# Tuning a minibinder against a Bacillota HIT family protein

The target was a HIT family protein from Bacillota, possibly a single domain of it: MHGDIFPDEGLIFYEDDKVRCQFEKYPRATGQTIIVAKEHYEDISEMPLELGTYILKISDAIIKLHKEIIGAEKVYICTICDGKRNHLYFQLLPRLKGEPKGYGNFVREEGIIMDYHETVELYKQKLKEIIQ

The starting design was a 94-residue minibinder: GILEVTSDYKGKLIVIRVYKEGGKARISVESIEEKVPPLPIYVRPNLELAEEFLKMVEEMKKTGKKEIPISIDELLELAKRVLKAVKEYEKRKQ

Predicted starting complex, target first:
């Protein structure tokens, strides 16, 4: 059960012709989200610069939501494109206030997300306000 | 093995852990002092311990014994929902 990048309708809070943004169904950190490129790229080195700029813009908006809505103190960003299905996506990993600093510390075992519907709806609403 | 549930409870980050010690199921709750808003729940799954979790909470309610600082009715609902989620997770891994 590794980084499943297939769409999960109840977890998606933004989607356009370039990217899909959703909560991770099998998170390793509370509130983990992903940005999945619609076009197929094997890794970040194949990505057009303009797509990378757009993904960074979206990442900034999501980081603001993580801070505002779930109280993240910091948000780590990584892209690990080395799985069985090798497709470009980005992970946004919120570190909540009170959680230990460092990827190896607040990032835990693969788990299950629950009680996310209200949060997903807030992200949908608030993200529209930011990126219009 | 361990079952772990991370959630907010009354404005604080709460970690519930269920595990076996000496063949007996145990439950612990850690409250992290930092104030948190409502959060999506994280569950580290373990089917056997999710079943034990529900049994333990049902017994607590039946006997009136409370060893943890969480409403027994809220904990019971959480245990039921956790078990359902863990069962669905186990089905999808197969």
């Amino acid at each position: 059960m590794h980084g499943d990048i297939f769409p999960d309708e109840g977890l998606i809070f933004y989607e356009d012709d370039k990217v899909r943004c959703q909560f991770e169904k099998y998170p390793r950190a509370t509130g983990q989200t992903i940005i999945v490129a619609k076009e197929h790229y094997e890794d970040i080195s194949e990505m057009p610069l303009e797509l990378g700029t757009y993904i960074l813009k979206i990442s900034d908006a999501i980081i603001k939501l993580h801070k505002e809505i779930i109280g993240a103190e910091k948000v780590y960003i990584c892209t690990i494109c080395d799985g069985k299905r090798n497709h470009l996506y980005f992970q946004l990993l919120p570190r909540l206030k009170g959680e230990p600093k460092g990827y190896g510390n607040f990032v835990r075992e693969e788990g299950i997300i629950m009680d996310y519907h209200e949060t997903v709806e807030l992200y949908k609403q608030k993200l529209k306000e930011i990126i219009q | 093995g361990i079952l772990e549930v991370t959630s907010d409870y009354k404005g604080k980050l709460i970690v519930i852990r269920v595990y076996k010690e000496g063949g007996k199921a145990r439950i612990s709750v850690e409250s992290i002092e930092e104030k948190v808003p409502p959060l999506p729940i994280y569950v580290r799954p373990n089917l056997e311990l999710a079943e034990e979790f529900l049994k333990m909470v049902e017994e607590m309610k039946k006997t009136g014994k409370k060893e943890i600082p969480i409403s027994i009715d809220e904990l019971l609902e959480l245990a039921k929902r956790v078990l359902k989620a863990v069962k669905e997770y186990e089905k999808r891994k197969q």

All structures and changes in binding described here came from computation, not experiment.

At the site, the binder's fourth strand lay along a target strand, with binder I41 and V43 making backbone hydrogen bonds to target M114 and I112. Binder Y42 and R44 reached neighboring target loops, while the preceding binder loop set P37, L39 and P40 against a largely nonpolar surface that included target I69, I70 and Y116. The binder's second helix covered target M114 and I112. Among the polar contacts, binder T6 met target R108, binder E34 met target K97, and binder R81 met target D115.

Each mutant was made from the running best, which at first was the starting design.

## 1. P37L

The P37L mutant's affinity was estimated to be close to that of the running best, so the mutation was not kept. Leucine rested against target I69 just as proline had, and its longer side chain found no new partner.

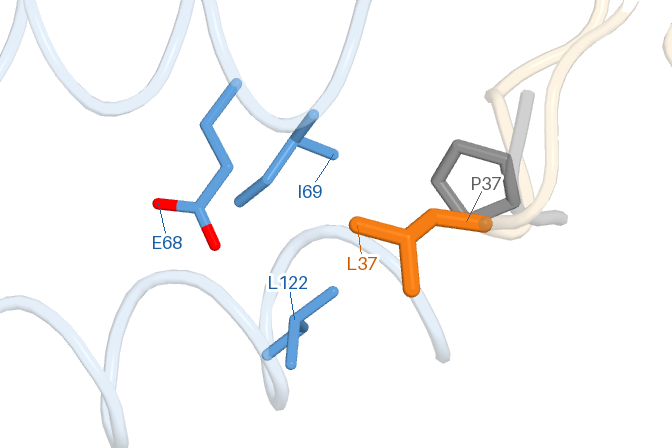
P37L near target E68, I69 and L122, with the old binder laid onto the new pose (old side chain gray, new one orange, target residues blue). Throughout, dashed lines are the polar contacts of just the one model drawn; a bond that most other predictions lack is treated as absent in the text.

## 2. Y42I

The computed guess was that Y42I left binding about unchanged, and it was set aside. Tyrosine had touched target P27, R108 and G111 and hydrogen-bonded to the E109 backbone. Isoleucine lay against target P27 and T30, while binder R44 gained hydrogen bonds to the target backbone at R28 and E109, which may have compensated.

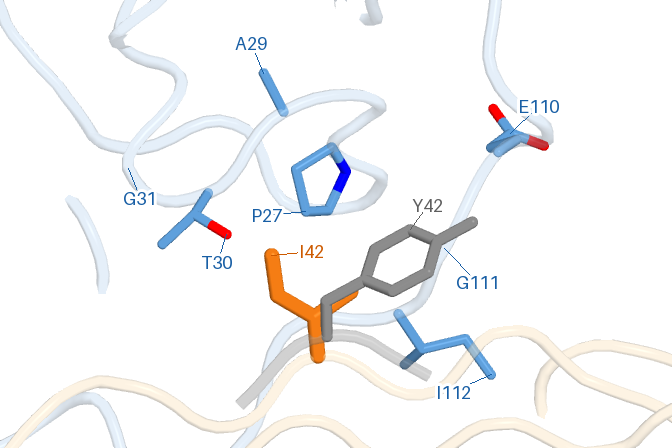
Y42I among target P27, T30, G111 and their neighbors.

## 3. V82M

In the V82M mutant, the binder's predicted hold on the target was weaker, so valine stayed. Both side chains only grazed target M114 from the second helix. Binder R92 even gained a salt bridge to target E110, and the contacts offered no clear reason for the decline.

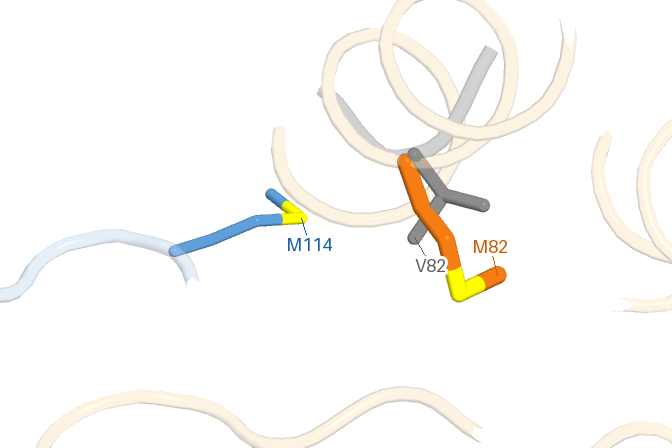
V82M beside target M114.

## 4. R44G

In terms of modelled binding, R44G was a large step backward and was discarded. Arginine had leaned on target E109, whereas glycine made no lasting contact. Glycine also favors strands poorly, so it may have loosened the segment that paired with the target.

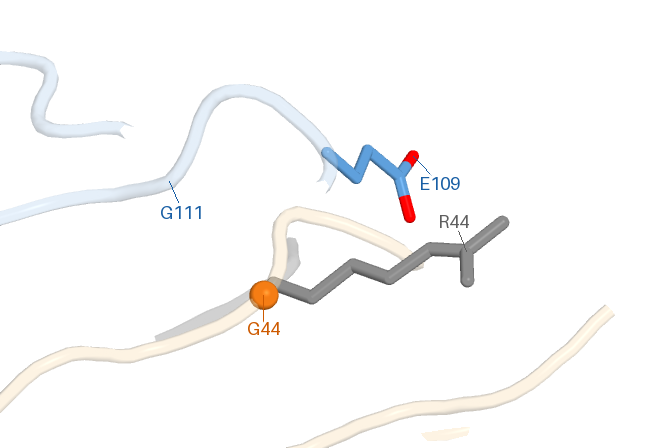
R44G near target E109 and G111.

## 5. P37M

With P37M, predicted binding stayed about where it was, and the running best stood. Methionine took over proline's contact with target I69. As with leucine, a longer nonpolar side chain seemed to add nothing in this loop.

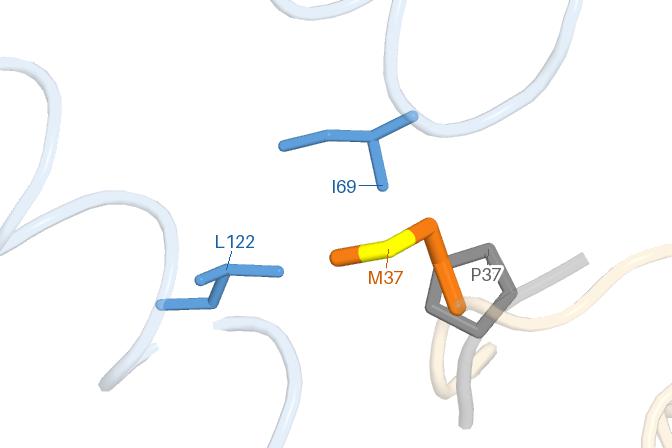
P37M near target I69 and L122, with the old binder overlaid on the new pose.

## 6. I41E

In a word, the prediction for I41E was worse, and isoleucine remained. Glutamate kept the backbone hydrogen bond to target M114 and added one to D115, but brought its negative charge close to that aspartate. The salt bridge from binder R81 to target D115 also disappeared. Repulsion probably outweighed the extra bond.

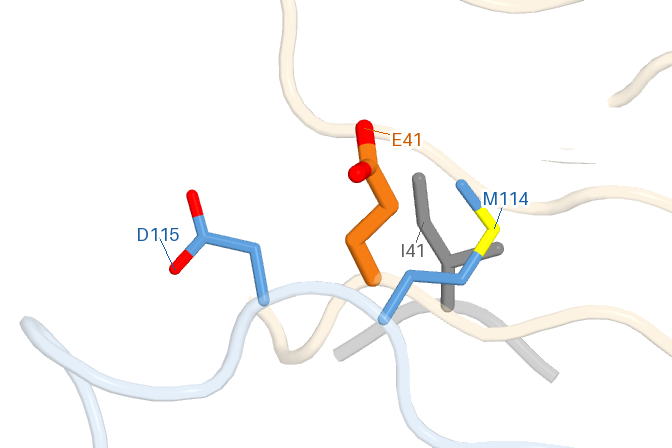
I41E beside target M114 and D115.

## 7. E34V

The E34V mutant's affinity was estimated to be lower than that of the running best, so it was dropped. This loop glutamate had formed a salt bridge with target K97. Short, uncharged valine had no steady partner, and the missing charge pair was the likely cost.

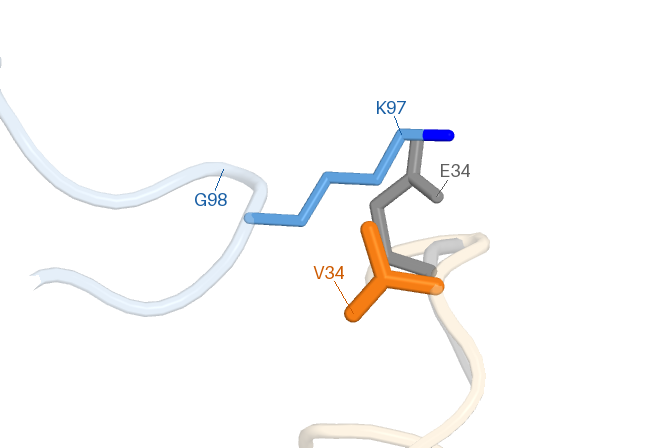
E34V near target K97 and G98.

## 8. A85K

A85K was expected to leave binding much the same and was not adopted. From the second helix, alanine had touched target M114, and lysine reached I112 as well. Lysine's hydrocarbon stem can lie along nonpolar side chains, but the added contact brought no evident benefit.

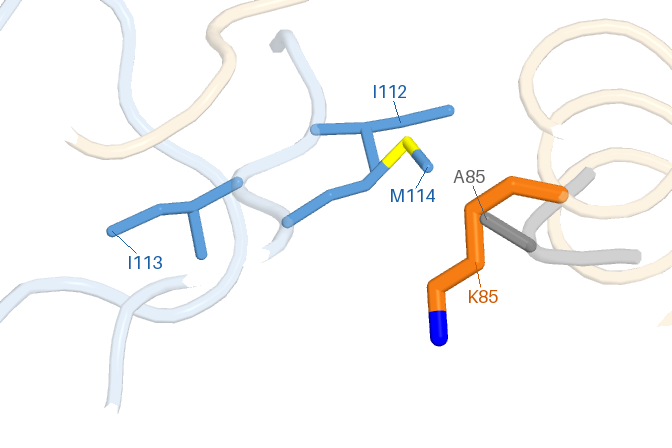
A85K beside target I112, I113 and M114.

## 9. R44E

In the R44E mutant, the binder's modelled grip was weaker, so arginine was retained. Glutamate lost the contact with target E109, plausibly because two acids avoid each other. Together with the glycine result, this suggested that a long, positive side chain suited this strand position.

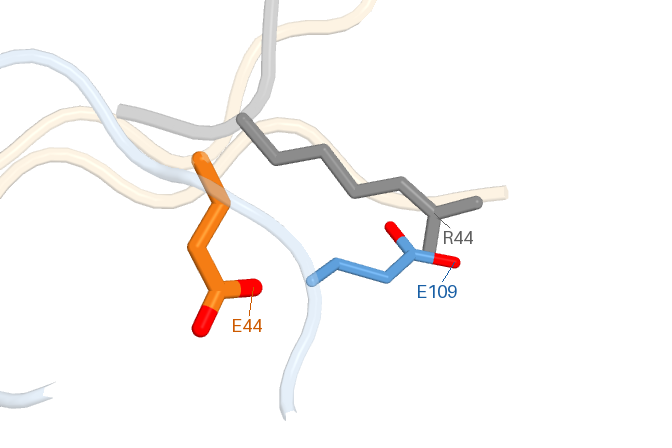
R44E near target E109.

## 10. E4A

For predicted binding, E4A was a step back, and it was left behind. Glutamate on the binder's first strand had only brushed target R108, and alanine made no stable contact. Opposite charges attract without close packing, so the acid may have helped from a distance.

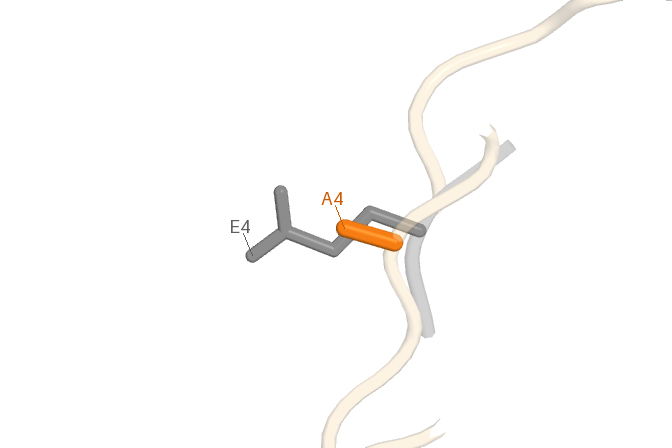
E4A with the old binder laid onto the new pose and no target residue close enough to draw.

## 11. L39P

Computed binding went down with L39P, and leucine stayed. It had nestled against target I70, a contact that proline did not maintain. Lost nonpolar packing was a likely cause, perhaps compounded by another rigid residue in a proline-rich loop.

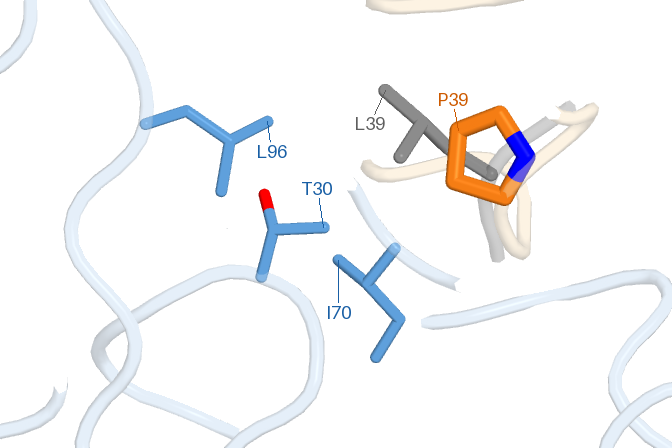
L39P near target T30, I70 and L96.

## 12. E4F

The one-word forecast for E4F was worse, so the starting design remained the running best. Like alanine, phenylalanine gave up the glancing contact with target R108. A decline with both small and large replacements pointed to lost charge more than size.

Binder Y42 also slipped away from target R108. That had happened in neutral mutants too, making it a poor explanation on its own.

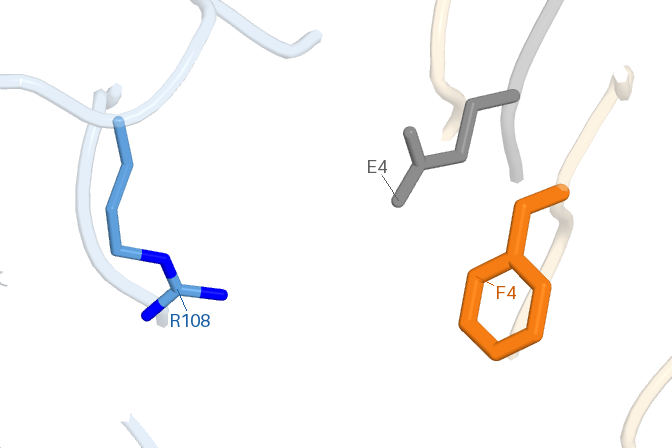
E4F near target R108.

## 13. T6I

The T6I mutant's affinity was estimated to be higher, and it became the running best. Threonine on the first strand had hydrogen-bonded to target R108, whereas isoleucine packed against it. Arginine has a nonpolar stem beneath its charged tip, and covering it may have been worth more than a hydrogen bond that competed with water.

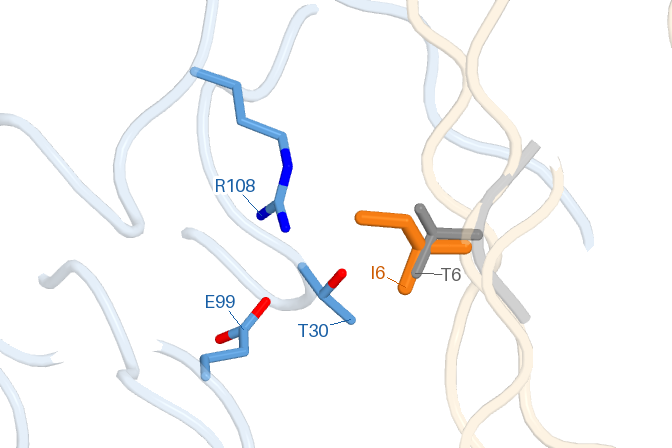
T6I among target T30, E99 and R108.

## 14. P37L

On the design carrying T6I, P37L was expected to weaken binding and was rejected. Proline here had fitted against target I69, I70 and G71. Leucine kept target I69, added a backbone hydrogen bond to it and reached L122, but left I70 and G71.

Elsewhere, binder I6 parted from target R108, and binder E34 from target K97. The loop appeared to have shifted, gaining some contacts at the expense of more useful ones.

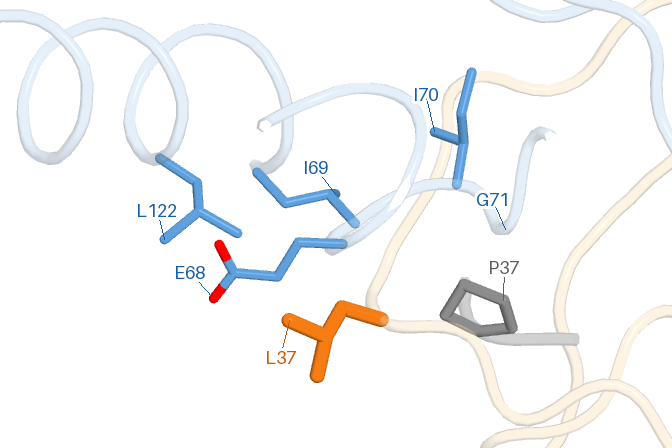
P37L among target E68, I69, I70, G71 and L122.

## 15. Y42H

In the Y42H mutant, the binder's predicted hold was much weaker, so tyrosine stayed. Histidine touched target P27, A29 and T30 but gave up R28, R108, G111 and the hydrogen bond to the E109 backbone. Binder R44 picked up a bond to that backbone, yet came near the like charge of target R108, which binder I6 no longer touched.

Since isoleucine had been tolerated in the starting design, histidine's greater polarity and these knock-on changes may have mattered more than the lost bond.

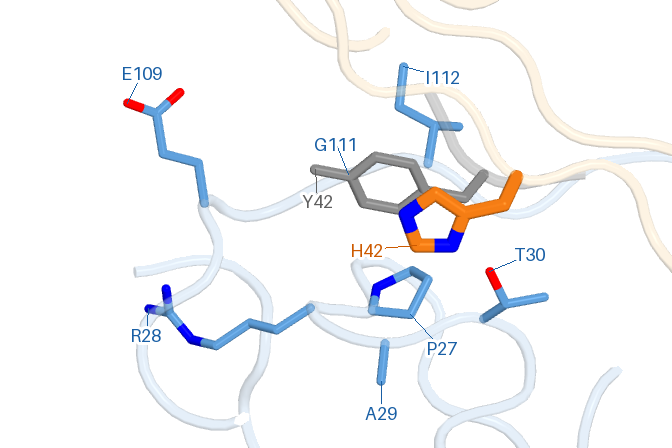
Y42H among target P27, R28, A29, T30, E109, G111 and I112.

## 16. S7T

In terms of computed binding, S7T was an improvement over the running best and was carried forward with T6I. Neither serine nor threonine made steady contact with the target, so the effect was presumably indirect. Threonine favors strands and may have settled the binder's sheet. Binder E33 now packed against target K97 and G98 and formed a salt bridge with that lysine, while binder E34 let go of it.

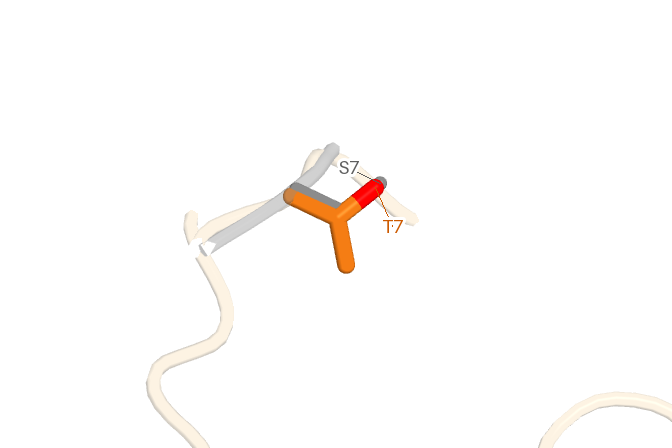
S7T, with no target residue near enough to be drawn.

## 17. L13K

Predicted binding fell with L13K, which was not kept. Leucine on the second strand had lightly touched target L96, K97 and E99. Lysine hydrogen-bonded to the backbone of target I70, but binder E33 lost its salt bridge to target K97, and binder I6 lost target R108. A new positive charge near target K97 may have disturbed this patch.

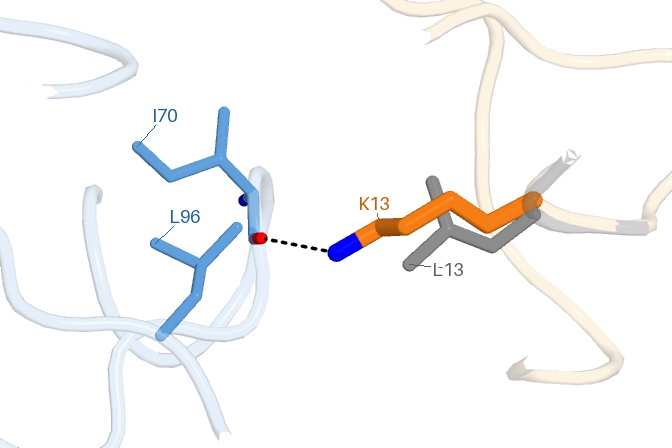
L13K near target I70 and L96, with the old binder overlaid on the new pose.

## 18. P37L

Summed up briefly, the prediction for P37L on top of T6I and S7T was far worse, and proline stayed. Leucine again traded target I70 and G71 for L122 and a backbone bond to I69. This time binder E33 lost its salt bridge to target K97, and binder L39 came off target L96. A mutation that was neutral at the start had become costly, perhaps because the proline loop now had a closer fit to lose.

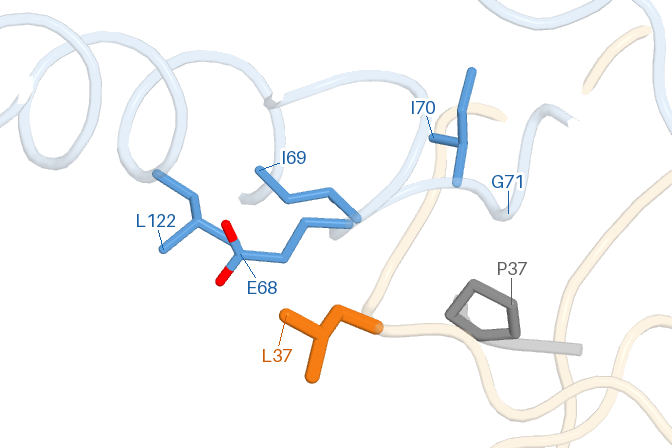
P37L beside target E68, I69, I70, G71 and L122.

## The final design

The best design overall carried T6I and S7T. It was predicted to bind far better than the starting design, and its interface was modelled with confidence.

Final sequence: GILEVITDYKGKLIVIRVYKEGGKARISVESIEEKVPPLPIYVRPNLELAEEFLKMVEEMKKTGKKEIPISIDELLELAKRVLKAVKEYEKRKQ

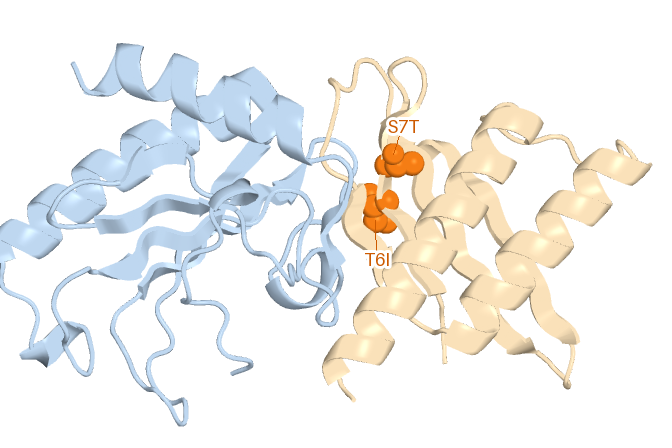
The final complex, with the target pale blue, the binder pale orange and the side chains changed by T6I and S7T as orange spheres.

## What this target wants from a binder

The predictions favored a strand paired with the target backbone at I112 and M114, with a nonpolar side chain at binder position 41 and arginine at 44 beside target E109. Tyrosine suited binder position 42, although isoleucine did about as well in the starting design. The second helix covered target M114, with valine preferred to methionine at binder position 82 and either alanine or lysine accepted at 85.

Around this core, they favored binder P37 and L39 against target I69 and I70, and an acid at binder position 33 or 34 within reach of target K97. On the binder's first strand, they preferred glutamate at 4 and isoleucine at 6, both near target R108, with threonine at 7 in apparent support.

The predictions argued against acids at binder positions 41 and 44, glycine at 44, histidine at 42, proline at 39 and lysine at 13. Once T6I was in place, leucine at binder position 37 was also one to avoid.